The surface covered by the nanobody on its target, a stress-response A/B barrel domain-containing protein from Bacteroidales, was largely helical, with a hydrophobic patch lying beside several glutamates. All structures here were modelled, and every effect on binding is a prediction rather than a measurement.

The target had the sequence: MYRHIVLFKFRDDIDSLNREKAFLSFKEEIEALPAIIPTIKEIEVGKNKNESEVWDICLNSLFESLEDIKAYGLHPAHQEIAAKLKPLLTSRSCVDYKSWID

The starting nanobody had the sequence: EVQLVESGGGVVQPGGSLRLSCAASGFTFDYYLYYWYRQAAGIERELIAAITSRGSPLYVDSVKGRFTISRDNSENTMYLQMNSLRAEDTGLYYCARHRAGVLVRGGTTDFIDSWGQGTLVTVSS

Numbering runs sequentially along each chain and follows no antibody scheme. At the start, the binder's CDR2 lay against target Leu24, Glu28, Glu29, Ala32 and Ile36, while CDR3 covered target Glu31, Pro34, Ala35 and Glu44. The framework reached target Ala35, Ile36 and Glu80. Each mutant carried one mutation in the binder and was compared with the parent, the best design up to that point.

With lysine in place of Leu103, the nanobody was predicted to bind more tightly, and this mutant became the parent. The CDR3 leucine had rested against target Glu31 and Glu44, whereas lysine formed a salt bridge with Glu44. A positive charge probably suited these acidic surroundings better than a hydrocarbon did.

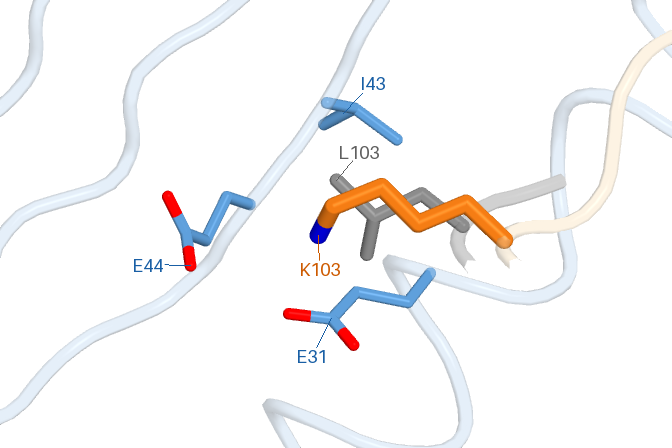
Lysine (orange) in place of Leu103 (gray), with target Glu31, Ile43 and Glu44 in blue. These views use one predicted model apiece and draw its polar contacts as dashes; the discussion ignores those that don't recur across predictions.

Serine in place of Leu58, in CDR2, gave a mutant predicted to bind far more weakly. Leucine had packed against target Ala32 and Ile36, and with serine the nanobody could not be placed reliably on the target. A small polar side chain presumably could not cover this hydrophobic patch.

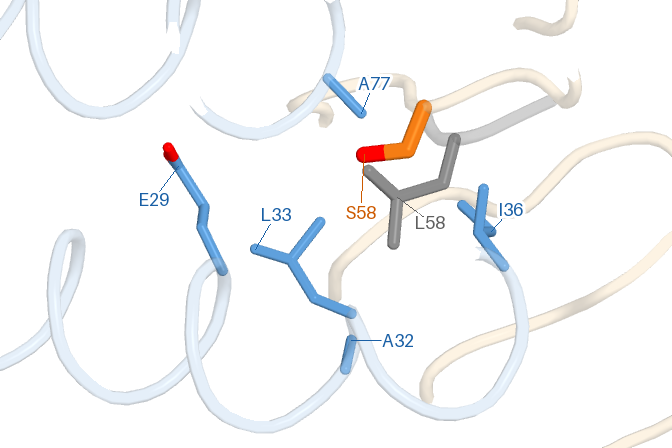
Serine in place of Leu58, near target Ala32, Leu33 and Ile36.

The mutant with tyrosine in place of Arg105 was predicted to bind much more weakly. Both side chains at this CDR3 position only grazed target Pro34 and Lys41, so the contacts did not explain the loss.

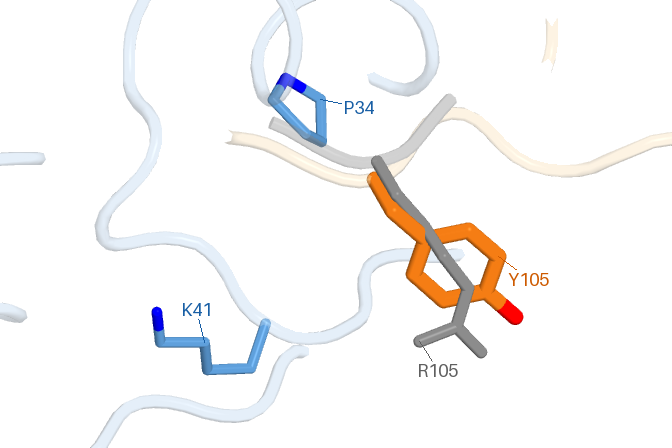
Tyrosine in place of Arg105, beside target Pro34 and Lys41.

Valine in place of Arg54 weakened predicted binding. This CDR2 arginine had lain against target Leu24 and Ser25 and made a backbone hydrogen bond with target Glu28. Valine merely brushed Ser25 and Glu28, suggesting that its short, branched side chain fitted the site poorly.

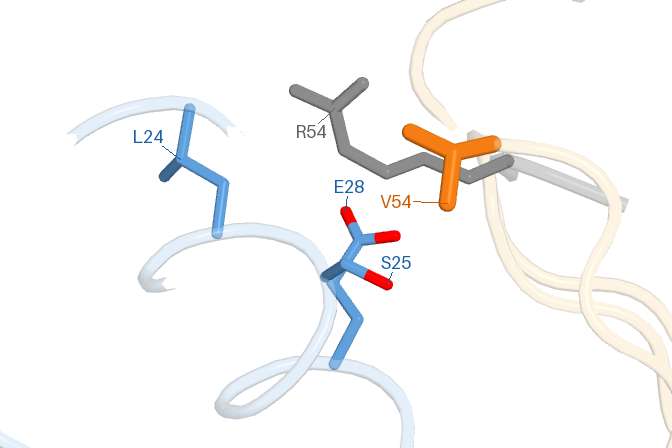
Valine in place of Arg54, with target Leu24, Ser25 and Glu28.

With aspartate in place of Arg54, the nanobody was also predicted to bind more weakly. Aspartate exchanged the arginine's contacts for a hydrogen bond to target Ser25, but brought a negative charge close to target Glu28 and Glu29. Repulsion and lost packing probably outweighed the new bond.

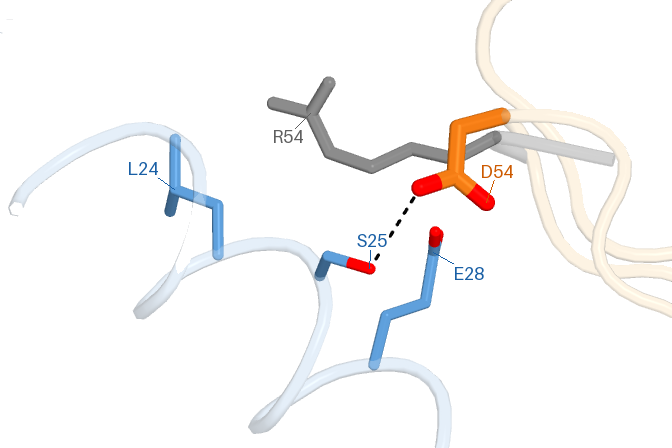
Aspartate in place of Arg54, with target Leu24, Ser25 and Glu28.

Threonine in place of Ser53, in CDR2, produced a mutant predicted to bind more tightly, and the mutation was carried forward. Threonine kept the serine's backbone and side-chain hydrogen bonds to target Glu28 and added packing against that residue. Its extra methyl group appeared to enlarge the contact without sacrificing the hydroxyl.

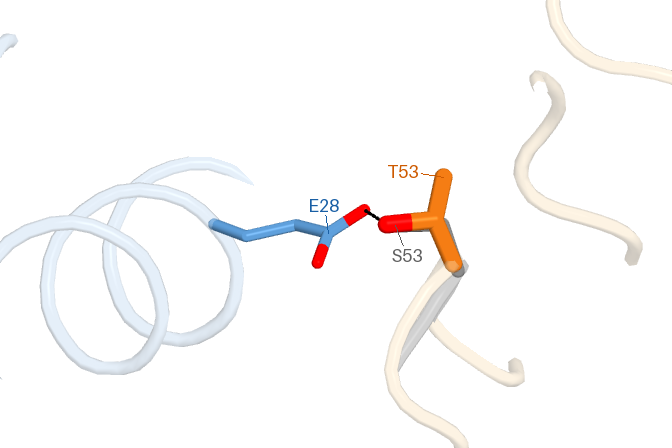
Threonine in place of Ser53, next to target Glu28.

A mutant carrying tyrosine in place of Ser56 was predicted to bind more tightly and became the next parent. The CDR2 serine had touched and hydrogen-bonded to target Glu29. Tyrosine gave up that bond but kept the packing, and extended to another target helix, lying against Ile81 and hydrogen-bonding to Glu80. This longer reach plausibly explained the gain, although nearby contacts also shifted, with binder Thr52 leaving target Glu29 and binder Arg54 leaving target Ser25.

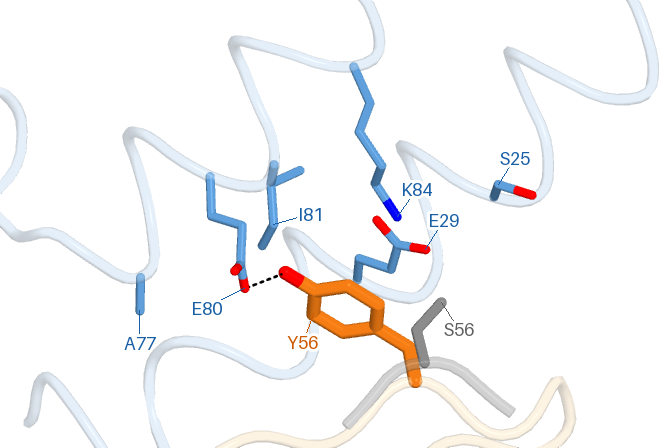
Tyrosine in place of Ser56, among target Glu29, Glu80 and Ile81.

Phenylalanine in place of Tyr59 left predicted binding essentially unchanged, and the parent was retained. Either ring at this CDR2 position only skimmed target Ile36, so the hydroxyl seemed to contribute little. The backbone hydrogen bond between binder Arg54 and target Glu28 disappeared without evident cost.

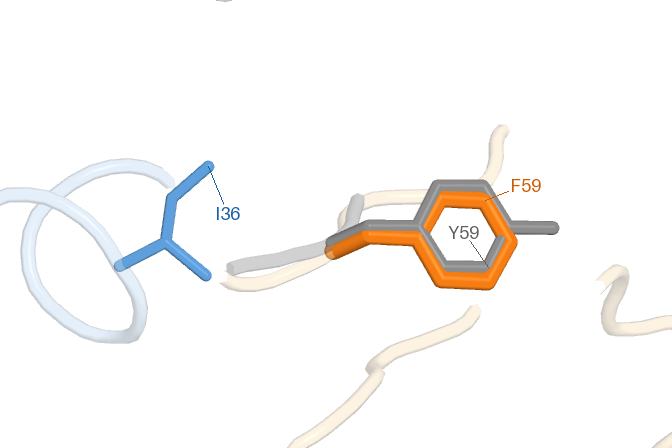
Phenylalanine in place of Tyr59, near target Ile36.

With arginine in place of Tyr31, the nanobody was predicted to bind about as tightly as before, and the mutation was not kept. Neither residue at this CDR1 position made a persistent contact with the target. Added positive charge apparently offered little without an acidic partner in reach.

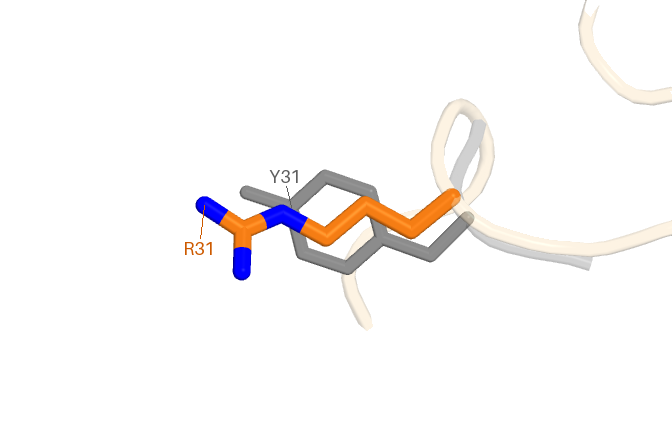
Arginine in place of Tyr31, with no target residue close enough to be drawn.

Leucine in place of Arg54 made no appreciable difference to predicted binding, so arginine stayed. In this parent, arginine packed against target Leu24 and formed both a backbone hydrogen bond and a salt bridge with target Glu28. Leucine had only glancing contact with target Ser25 and Glu28, while binder Tyr56 gained packing against target Lys84. That gain may have compensated, but the arginine's contacts were evidently dispensable in the model.

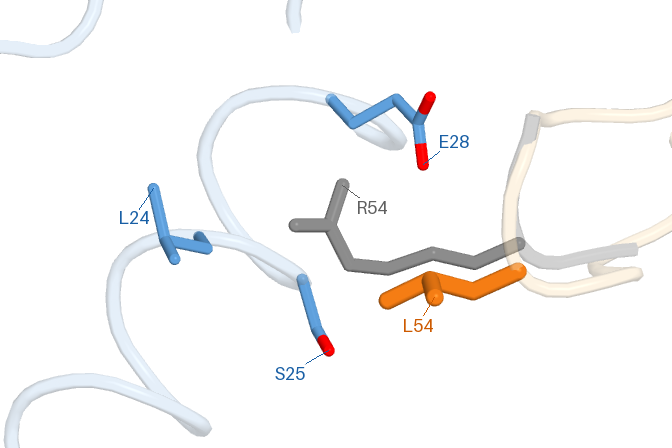
Leucine in place of Arg54, with target Leu24, Ser25 and Glu28.

The mutant with asparagine in place of Tyr56 was predicted to bind more weakly. Asparagine still met target Glu29 and found a hydrogen bond to target Ser25, but no longer reached target Glu80 or Ile81. Binder Leu58 also lost its packing against target Leu33 and Ile36. A local polar bond seemed a poor exchange for the ring's broader coverage.

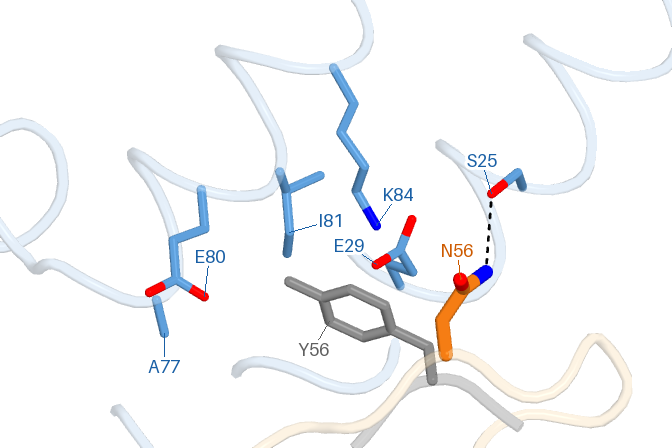
Asparagine in place of Tyr56, among target Ser25, Glu29, Glu80 and Ile81.

Aspartate in place of Tyr56 caused a large drop in predicted binding. It too lost the contacts with target Glu80 and Ile81, and although it formed a salt bridge with target Lys84, it sat against the like-charged target Glu29. Since the similarly sized but neutral asparagine had cost less, repulsion was the likely additional penalty.

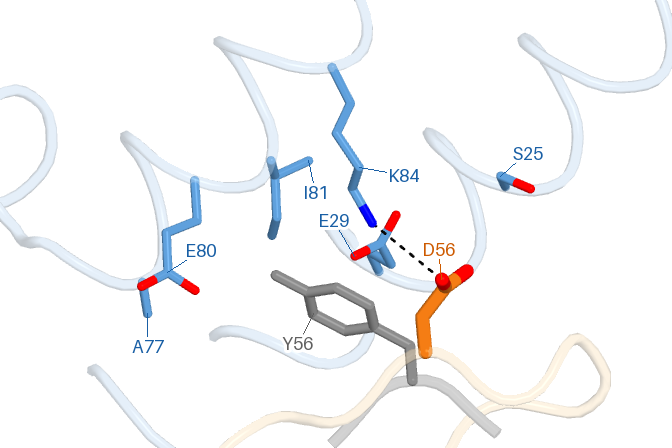
Aspartate in place of Tyr56, among target Glu29, Glu80, Ile81 and Lys84.

With isoleucine in place of Arg54, the nanobody was predicted to bind more weakly. Packing against target Ser25 replaced the arginine's contacts with target Leu24 and Glu28. Loss of charge alone could not account for this, because leucine had been tolerated. Isoleucine and valine both branch at the beta carbon, a shape that this part of the loop may have accommodated poorly.

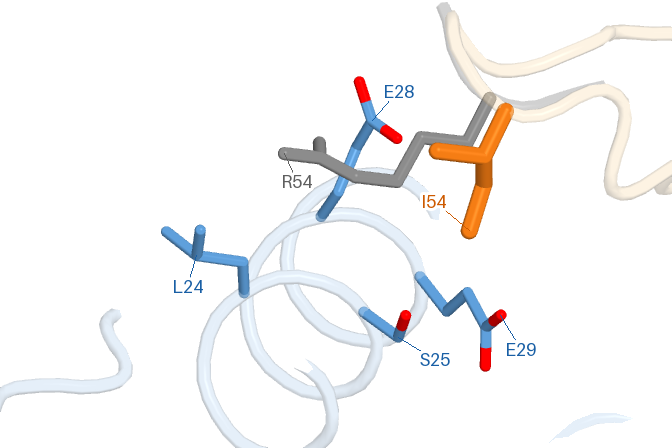
Isoleucine in place of Arg54, with target Leu24, Ser25, Glu28 and Glu29.

Histidine in place of the binder's Leu33, in CDR1, gave a mutant predicted to bind far more weakly. Leucine had scarcely met target Glu28 and Ala32. Histidine packed against Glu28, as binder Arg54 now did, while binder Thr53 lost its packing there. The polar ring may have disturbed the fit around this glutamate, though such modest shifts did not explain the size of the loss.

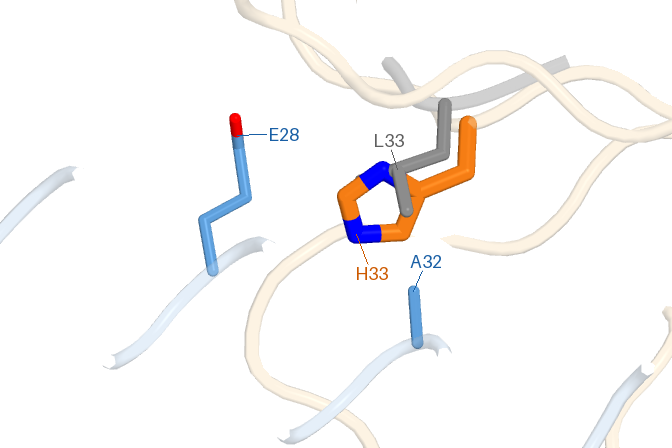
Histidine in place of binder Leu33, near target Glu28 and Ala32.

Phenylalanine in place of Arg105 sharply weakened predicted binding. Arginine had lightly touched target Pro34, and the ring made only marginal contact with target Pro34 and Lys41. Packing against target Glu28 again passed from binder Thr53 to binder Arg54. Both aromatic replacements were thus costly, perhaps because arginine supported the conformation of CDR3 or contributed through its charge, neither of which the contacts established.

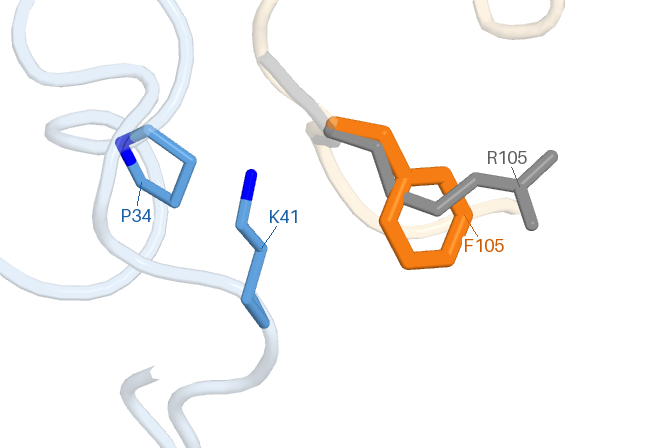
Phenylalanine in place of Arg105, beside target Pro34 and Lys41.

A mutant with glutamate in place of Tyr35 was predicted to bind much more weakly. The CDR1 tyrosine had only brushed target Ala35, yet the mutant yielded no dependable model of the complex. The ring may have supported the neighbouring loops, or a negative charge may have been unwelcome near this acidic surface.

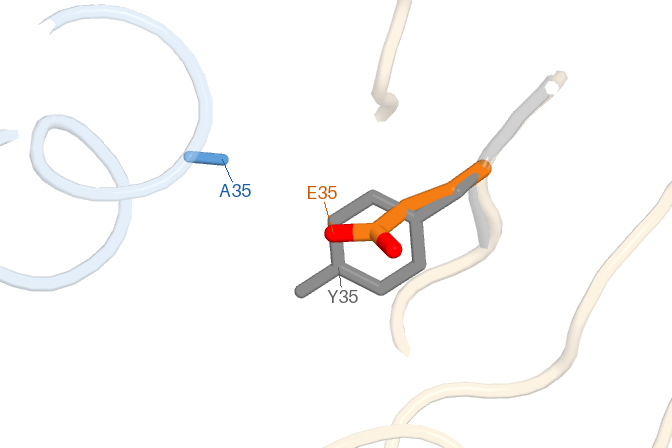
Glutamate in place of Tyr35, laid onto the parent's pose near target Ala35.

Isoleucine in place of Lys103 reduced predicted binding. The salt bridge with target Glu44 was lost, leaving only a faint contact with target Glu42. Leucine and isoleucine had now both ranked below lysine, supporting the inference that charge pairing mattered more here than hydrophobic bulk.

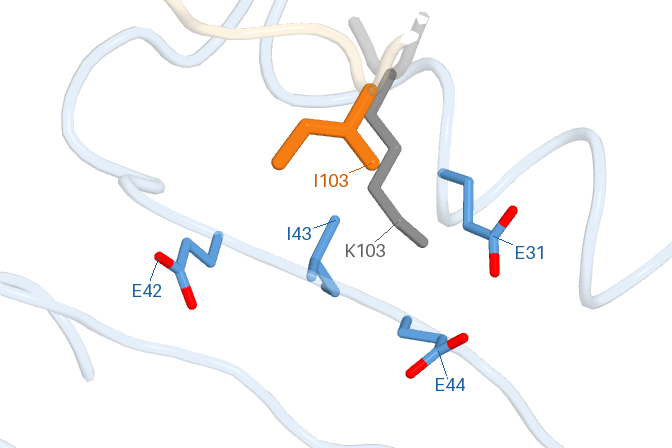
Isoleucine in place of Lys103, with target Glu31, Glu42 and Glu44.

With arginine in place of Leu58, the nanobody was predicted to bind far more weakly. Leucine had nestled against target Ala32, Leu33 and Ile36, whereas the mutant's position on the target was uncertain. Burying a charge in that patch would be costly, and together with the serine mutant this pointed to a need for a nonpolar side chain.

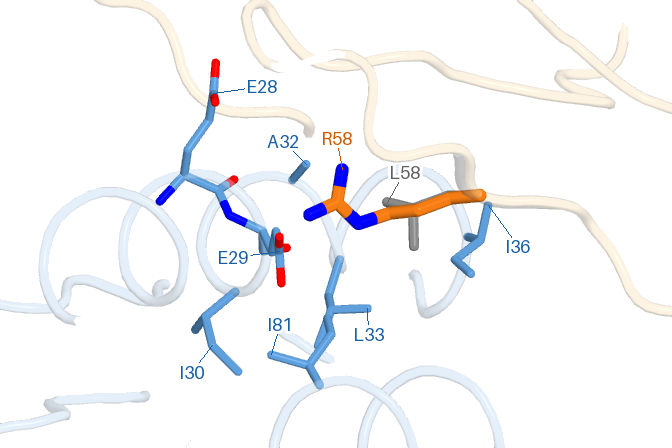
Arginine in place of Leu58, laid onto the parent's pose near target Ala32, Leu33 and Ile36.

The mutant with asparagine in place of Thr53 was predicted to bind more weakly. It kept the backbone hydrogen bond to target Glu28 but lost the threonine's side-chain hydrogen bond and packing. Although an amide can donate hydrogen bonds, its geometry seemed less suitable here than that of a compact hydroxyl.

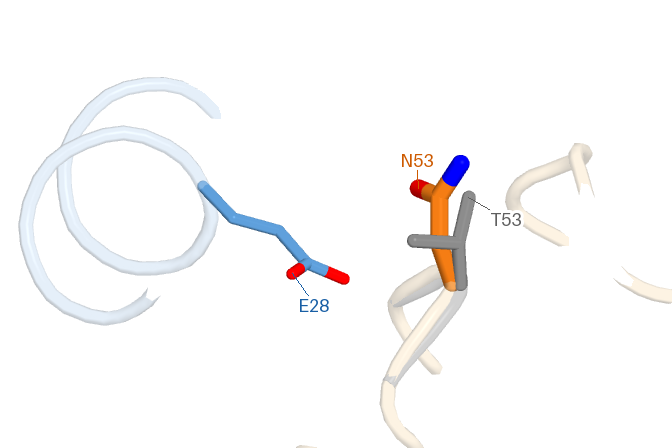
Asparagine in place of Thr53, next to target Glu28.

The best design of the series combined threonine in place of Ser53, tyrosine in place of Ser56 and lysine in place of Leu103. It was predicted to bind far more tightly than the starting nanobody, and its interface was modelled with confidence.

Its sequence was: EVQLVESGGGVVQPGGSLRLSCAASGFTFDYYLYYWYRQAAGIERELIAAITTRGYPLYVDSVKGRFTISRDNSENTMYLQMNSLRAEDTGLYYCARHRAGVKVRGGTTDFIDSWGQGTLVTVSS

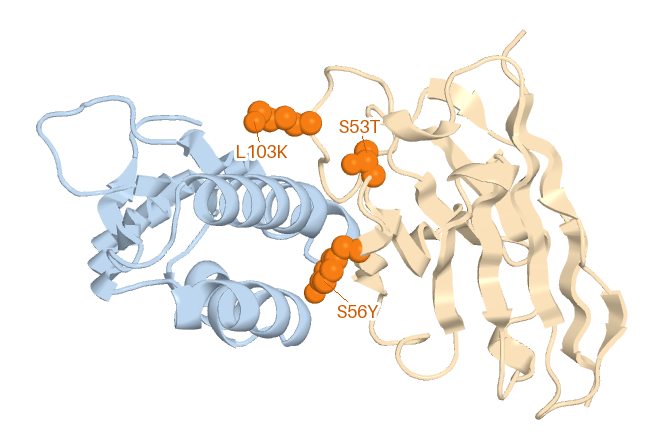
The whole final complex, with the target in pale blue, the binder in pale orange and the side chains that differ from the start as orange spheres.

Overall, the predictions favored a binder that covered the target's hydrophobic patch with nonpolar side chains and met the surrounding glutamates with hydrogen-bond donors or positive charges. Binder Leu58 lay on target Ala32, Leu33 and Ile36, with binder Leu47, Val60 and Val104, which were not varied, completing the cover. Around that core, the preferred binder residues were threonine at position 53 for target Glu28, tyrosine at 56 to span target Glu29, Glu80 and Ile81, and lysine at 103 to pair with target Glu44. Binder position 54 accepted arginine or leucine.

The predictions disfavored polar or charged residues at binder position 58, acidic residues at 54 and 56, beta-branched residues at 54, asparagine at 53 or 56, and aliphatic residues at 103. They also favored retaining binder Leu33, Tyr35 and Arg105, which made little direct contact with the target but for which every replacement tried carried a large predicted cost.